# A nanobody against a Helicobacter YCII-related domain protein

The target is a YCII-related domain-containing protein from Helicobacter: MANLFIIEVNYTASLEVIDSIVGEHRAYLAKGYEQGFLLASGPRNPKTGGIIIGRFPSLESVQEFTKNDPYNLKNAATYNIIEFSPVLHNEAINGFCGK

The starting binder is a nanobody (VHH): QVQLQESGGGLEQPGGSLRLSCATSGVDISFHIMGWYRQAPGKQRELVATFNAIGITKYADFVEGRFTISRDNAKNTVYLQMNGLRPEDTAVYYCHAKLFDFSTPKDEHYWGQGTQVTVSS

Residues are numbered sequentially along each chain, without an antibody numbering scheme. Nothing here is measured: the structures are modelled, and every effect on binding is a computed judgement of the modelled interface.

The site takes in the target's helix from Tyr28 to Gln35, the loop residues Gly36 and Phe37, the stretch from Arg55 to Pro57, and helical residues including Phe65, Asn68 and Phe96. All three binding loops of the nanobody, CDR1, CDR2 and CDR3, reach it. Each variant is built on the baseline, the best design so far, and compared with it.

## The surface around target Gln35 and Phe37

The first variant combines Ala53Ser in CDR2 with Phe102Tyr in CDR3. Ala53 rests on target Gly36 and makes a backbone hydrogen bond with Gln35. Phe102 lies against target Phe37, Phe56, Pro57, Ser61 and Phe65, and its backbone bonds to Asn68. The predicted effect is positive, and both changes enter the baseline. Tyr102 keeps the old contacts, while Ser53 adds hydrogen bonds to the backbone of target Gln35 and Gly36. A small hydroxyl probably suits that exposed backbone, although neither change is tested alone.

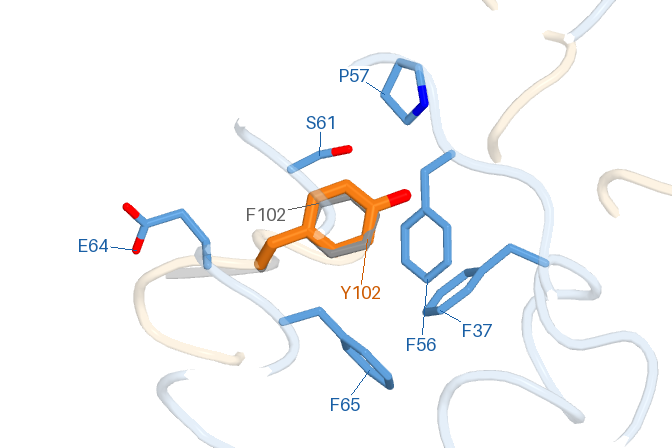
Phe102Tyr beside target Phe37, Phe56, Pro57 and Phe65, with the old side chain gray, the new one orange and target residues blue. Each close-up shows one of several predicted models, with close polar atoms joined by dashes; a bond that most other predictions lack is treated as absent in the text.

Next come Phe31Trp in CDR1, where phenylalanine covers target Arg55, Phe56 and Pro57, and Ser53Ala, which removes the hydroxyl beside target Gln35 and Gly36. This variant is expected to be a weaker binder, so the baseline stands. Trp31 reaches further, to target Ala2 and Phe37, but the serine's side-chain bonds disappear and binder Ser30 loses its bonding to Arg55. The missing polar contacts may outweigh the extra packing.

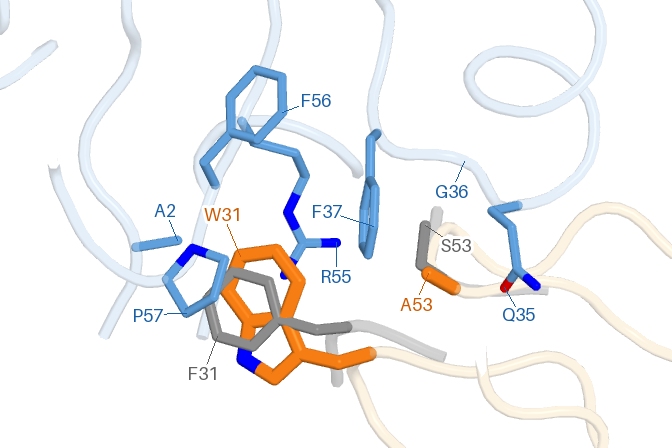
Phe31Trp and Ser53Ala with target Gln35, Gly36, Phe37 and Arg55 to Pro57.

Phe31Trp returns, now with Phe100Tyr and Pro105Leu in CDR3. Phe100 touches target Lys31, Gln35, Phe37 and Phe65, and Pro105 touches Tyr28 and Asn68. Here the predicted effect is positive, and all three changes are carried forward. Trp31 adds Phe37 to the patch it covers. Tyr100 keeps Lys31 but gives up its other packing, and Leu105 keeps only Asn68. The backbones of Trp31 and Tyr100 both bond to target Gln35, binder Leu99 settles on Gln35 and Phe37, and Ser53 gains a bond to Arg55. The credit cannot be divided, but tryptophan now looks the less likely cause of the previous loss.

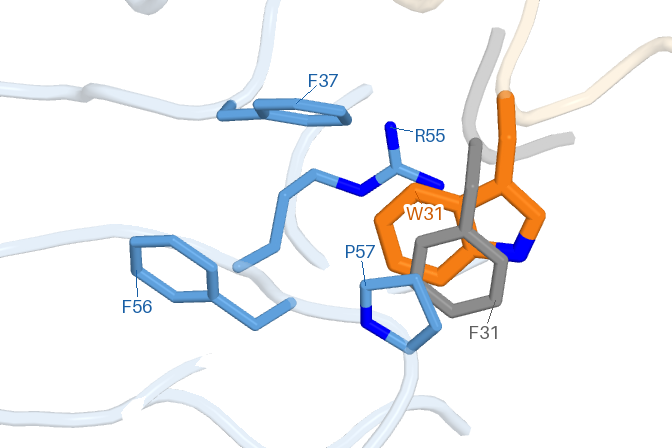
Phe31Trp against target Phe37, Arg55, Phe56 and Pro57.

## The target's Glu34 to Gly36 segment

Ile33Leu, Ser53Asp and Leu105Ala are tried together. Ile33, in CDR1, rests on target Glu34 and Gln35. Ser53 bonds to Gln35, Gly36 and Arg55, and Leu105 leans on Asn68. A much weaker binder is expected. The model finds no reliable pose, so there are no new contacts to read. One possibility is that aspartate, although it could pair with Arg55, sits poorly beside backbone carbonyl oxygens.

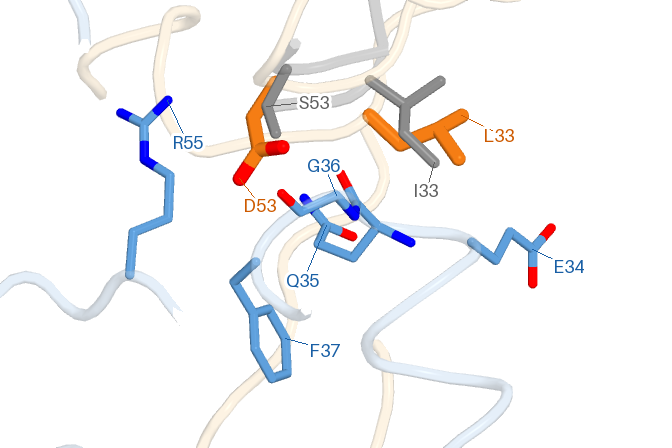
Ser53Asp and Ile33Leu near target Glu34, Gln35, Gly36 and Arg55.

Ile33Tyr and Ser53Gln put longer side chains at the same two positions facing target Glu34 to Gly36. The predicted effect is strongly negative, again without a trustworthy pose. Crowding is plausible where the two backbones lie so close, but either change could be responsible.

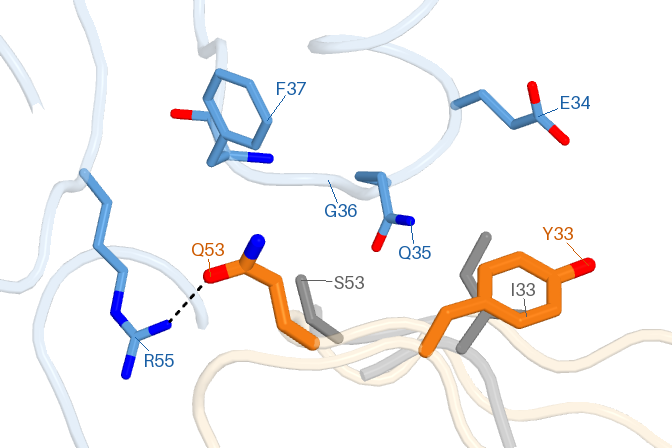
Ser53Gln and Ile33Tyr near target Glu34, Gln35, Gly36 and Arg55.

## CDR3 and CDR1 on either side of target Phe37

The next changes are Leu99Phe and Tyr102Pro. Binder Leu99 touches target Gln35 and Phe37. In this baseline, Tyr102 lies against target Tyr28, Gly32, Phe37 and Phe65, with its hydroxyl bonded to the backbone of Tyr28 and Gly32. The variant is expected to bind far more weakly. Phe99 trades Gln35 for Pro57. Pro102 touches Phe37, Glu64 and Phe65 and keeps the backbone bond to Asn68, but it cannot reach Tyr28 or Gly32. Losing that link to the helix probably contributes.

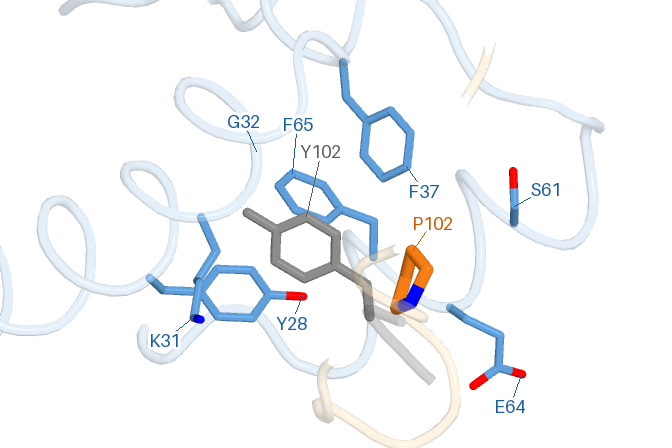
Tyr102Pro among target Tyr28, Gly32, Phe37, Glu64 and Phe65.

In CDR1, Ser30Gln alters a residue whose backbone bonds to target Arg55, and Trp31Asp replaces the ring covering Phe37 and Arg55 to Pro57. The predicted effect is negative. Gln30 keeps the backbone bond and reaches the target's Lys99, while Asp31 forms a salt bridge with Arg55. An exposed charge pair seems a poor exchange for burying a largely nonpolar patch.

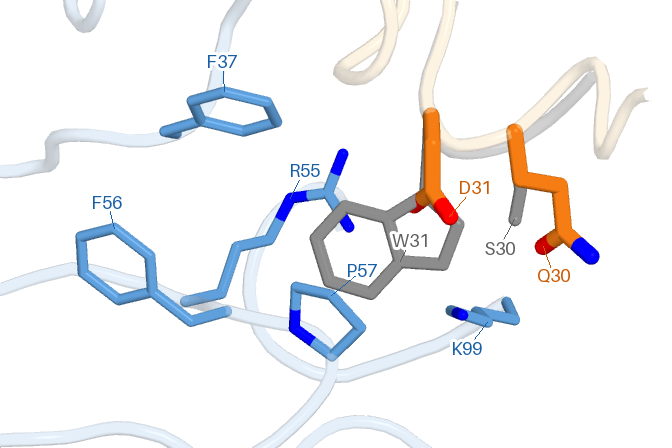
Trp31Asp and Ser30Gln with target Phe37, Arg55, Phe56, Pro57 and Lys99.

Another variant combines Trp31Tyr, Leu99Thr and Tyr100Glu. Trp31 and Leu99 both touch target Phe37, while Tyr100 lies along target Lys31. The expectation is a far weaker binder, and the model cannot place it with confidence. Smaller, more polar side chains may leave Phe37 poorly covered, though no contacts are available to confirm this.

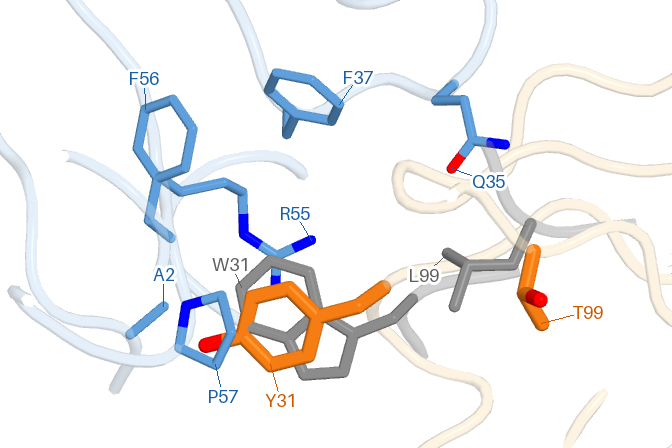
Trp31Tyr and Leu99Thr near target Gln35, Phe37 and Arg55 to Pro57.

## The rim at target Arg55 and Glu64

Ser30Asn and Ser103Leu replace two peripheral serines, one bonded through its backbone to target Arg55 and the other resting on Glu64. Their predicted effect is negative. Asn30 preserves the backbone bond, Leu103 only grazes Glu64 and Asn68, and binder Leu99 loses Phe37. Leucine probably gains little from such polar neighbours, and it may shift CDR3.

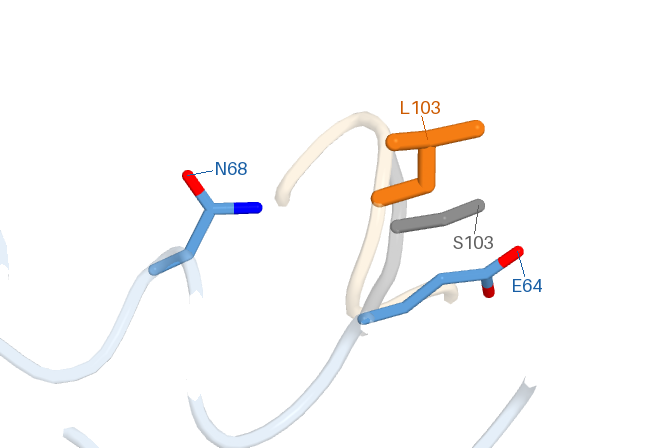
Ser103Leu beside target Glu64 and Asn68.

## Along the target helix from Tyr28 to Gln35

Ser53Thr adds a methyl group to the residue bonded to target Gln35, Gly36 and Arg55. It comes with Tyr100Arg, where tyrosine touches target Lys31 and bonds through its backbone to Gln35. This pair is expected to make a much weaker binder. Thr53 keeps most of the serine's bonding. Arg100 still touches Lys31 but loses the Gln35 bond, and Tyr102 loses its bond to Tyr28 and its packing on Gly32. A positive charge beside lysine may unsettle CDR3, although threonine cannot be cleared.

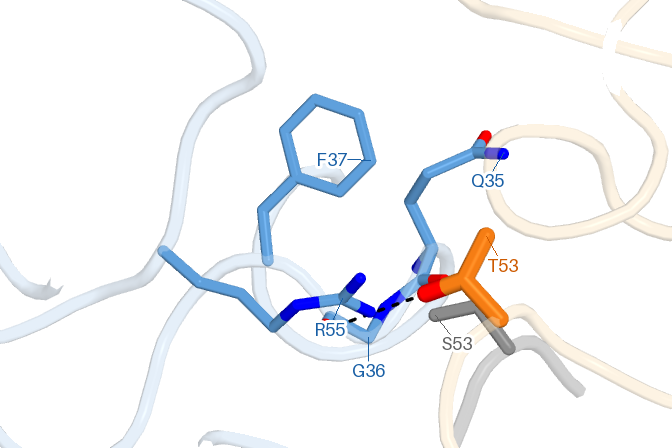
Ser53Thr beside target Gln35, Gly36, Phe37 and Arg55.

Trp31Tyr, Ile33Met and Tyr102Phe look conservative chemically. Trp31 covers target Phe37 and Arg55 to Pro57, Ile33 touches Glu34 and Gln35, and Tyr102 bonds to the backbone of Tyr28 and Gly32. The predicted effect is large and negative. Tyr31 loses Phe37 and its backbone bond to Gln35, and Met33 loses Glu34. Phe102, lacking the hydroxyl, lies toward Phe56 and Ser61, away from Tyr28 and Gly32. Binder Lys98 also loses its bond to Gln35 and ends up near the like-charged target Lys31. Several modest losses probably add up.

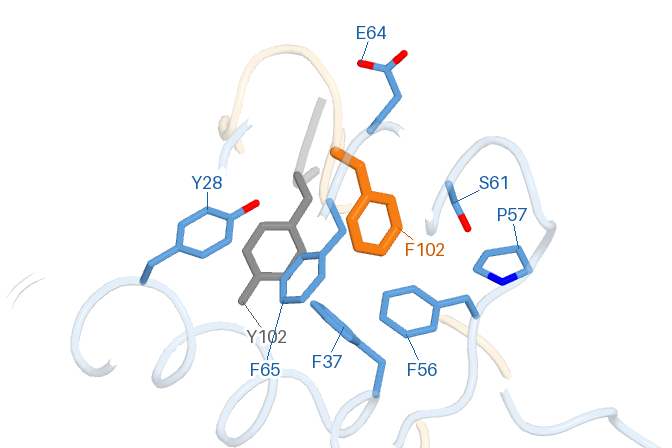
Tyr102Phe among target Tyr28, Phe37, Phe56, Ser61 and Phe65.

## Between target Gln35 and Phe96

His32Phe changes a CDR1 residue that merely brushes target Gln35. Ile54Val shortens a CDR2 residue seated on Gly36, Gly95 and Phe96. The result is expected to be a stronger binder, and it becomes the baseline. Phe32 has just as little contact as histidine did, while Val54 keeps the old contacts and adds Arg55. Valine may fit more snugly, or Phe32 may support its own loop. The contacts do little to explain the gain.

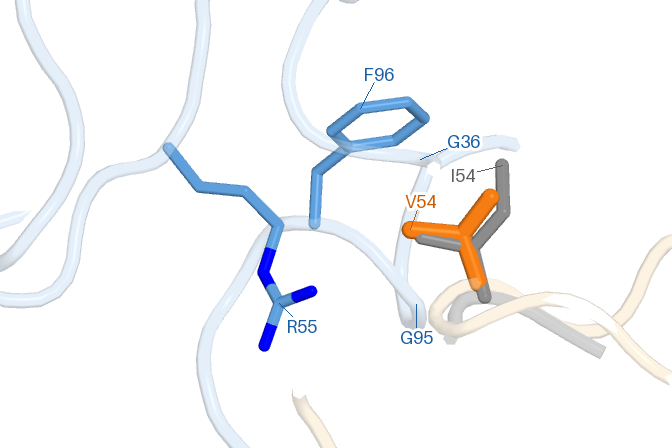
Ile54Val with target Gly36, Arg55, Gly95 and Phe96.

## CDR3 at target Lys31 and the neighbouring loops

Tyr100Ile replaces the ring on target Lys31, and Leu105Phe replaces the side chain on Asn68. Together they have a strongly negative predicted effect. Ile100 keeps Lys31 and the backbone bond to Gln35, while Phe105 moves onto Tyr28 and Lys31. Tyr102 loses its hold on Tyr28, and binder Asp107 loses its salt bridge with Lys31. The new ring may displace useful contacts made by its neighbours.

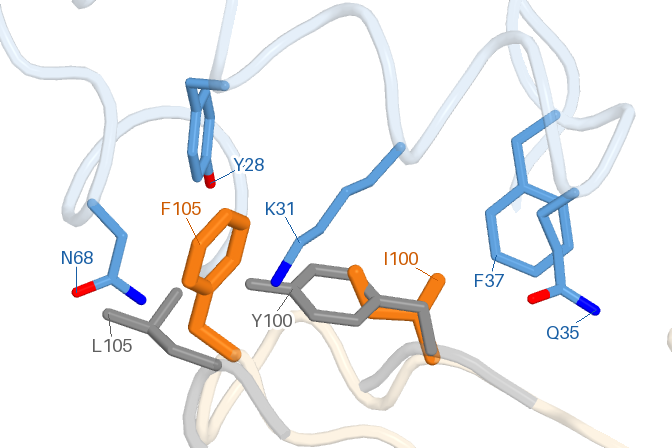
Tyr100Ile and Leu105Phe near target Tyr28, Lys31, Gln35 and Asn68.

Ile33Thr, Tyr100Glu and Tyr102Glu make three positions more polar: the first faces target Glu34 and Gln35, the second Lys31, and the third the area between Tyr28, Phe37 and Phe65. Far weaker binding is expected, and no dependable pose emerges. Glutamate at 100 could in principle pair with Lys31, but burying a charge among the aromatic rings at 102 is likely to be costly.

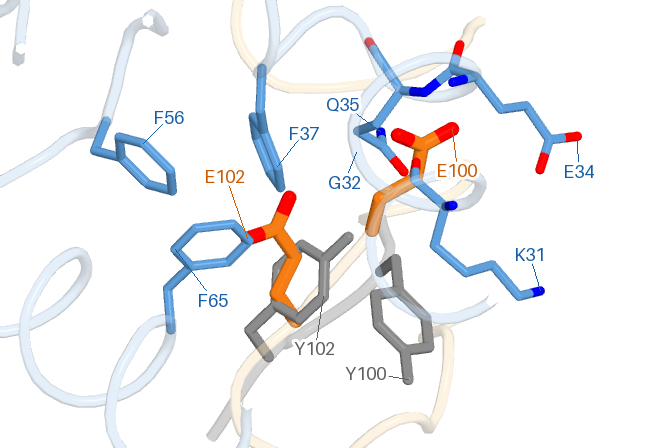
Tyr102Glu and Tyr100Glu, laid onto the baseline's pose, with target Lys31, Gly32, Phe37 and Phe65.

Trp31Ser takes the ring off target Phe37 and Arg55 to Pro57. With it come Val54Ile, at the contact with Gly36, Arg55, Gly95 and Phe96, and Tyr100Phe, beside target Lys31. The predicted effect is strongly negative. Ser31 retains only the backbone bond to Gln35, Ile54 loses Arg55, and Phe100 keeps the tyrosine's contacts. The uncovered patch at binder position 31 is the likeliest cause, in line with the aspartate variant.

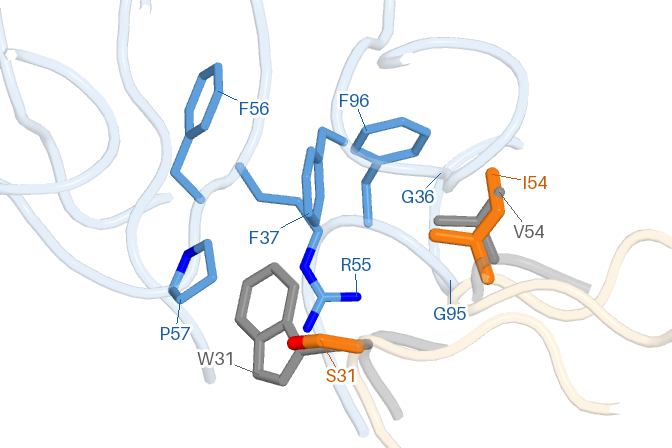
Trp31Ser and Val54Ile with target Gly36, Phe37, Arg55 to Pro57 and Phe96.

Ser53Asn and Tyr102Asn introduce amides where serine bonds to target Gln35, Gly36 and Arg55, and where tyrosine spans Tyr28, Gly32, Phe37 and Phe65. A weaker binder is expected. Asn53 makes more contact with Gln35 but loses the bonds to Gly36 and Arg55. Asn102 keeps only Phe65 and the backbone bond to Asn68. Asparagine can form hydrogen bonds, but it appears too short to do the tyrosine's job.

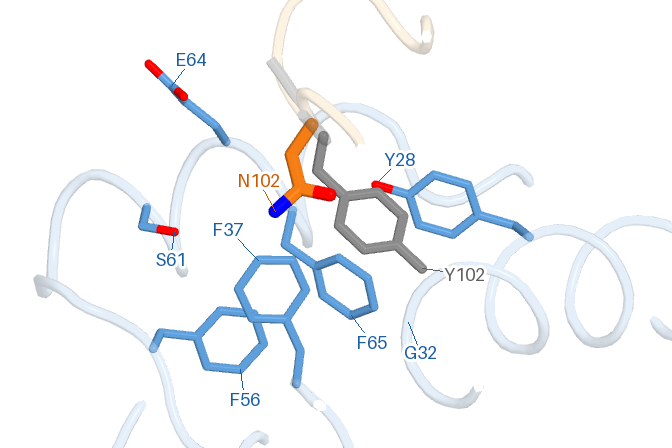
Tyr102Asn among target Tyr28, Gly32, Phe37 and Phe65.

Tyr102Asn is also tried with Val54Phe and Leu99Asn. Val54 sits among target Gly36, Arg55, Gly95 and Phe96, while Leu99 and Tyr102 both touch Phe37. The predicted effect is large and negative, and the binder's position is left uncertain. Because the previous variant holds a pose with Asn102, crowding at 54 or further loss of packing at 99 probably adds to the damage.

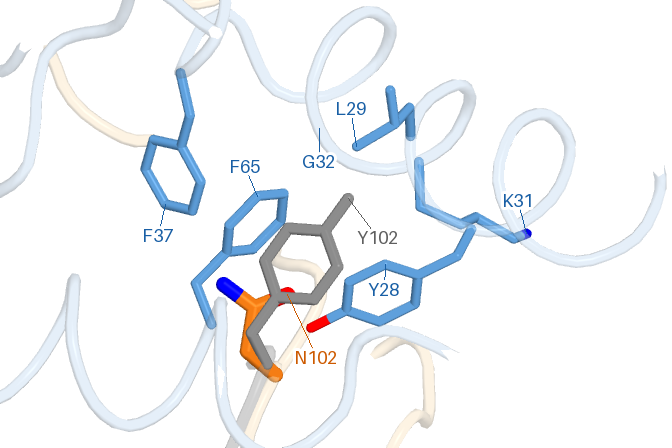
Tyr102Asn near target Tyr28, Lys31, Gly32, Phe37 and Phe65.

## The whole interface

The best design carries Phe31Trp, His32Phe, Ala53Ser, Ile54Val, Phe100Tyr, Phe102Tyr and Pro105Leu. Its interface is modelled with confidence, and it is expected to be a much stronger binder than the start.

Its sequence is: QVQLQESGGGLEQPGGSLRLSCATSGVDISWFIMGWYRQAPGKQRELVATFNSVGITKYADFVEGRFTISRDNAKNTVYLQMNGLRPEDTAVYYCHAKLYDYSTLKDEHYWGQGTQVTVSS

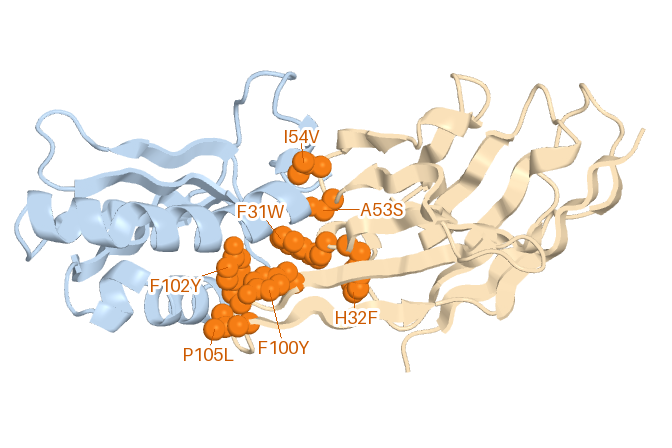
The final complex, with the target pale blue, the binder pale orange and the side chains that differ from the start as orange spheres.

Every variant combines changes, so the preferences at single positions are inferences. The predictions favor nonpolar cover around target Phe37, supplied by a large ring at binder position 31, leucine at 99 and tyrosine at 102. That tyrosine also offers its hydroxyl to the backbone of target Tyr28 and Gly32.

Around target Gln35 and Gly36, they favor a close fit with backbone hydrogen bonds: a small hydroxyl at binder position 53, with isoleucine at 33 and valine at 54. Tyr100 lies along target Lys31. Binder Lys98 and Asp107 pair with target Glu34 and Lys31 respectively, though neither is varied.

The predictions argue against small or charged residues at binder positions 31 and 102, charge at 100, and extra bulk at 33, 53, 103 or 105. They also disfavor gaining a new contact at the expense of the packing around target Phe37 or the hydrogen bonds to the Tyr28 to Gln35 helix.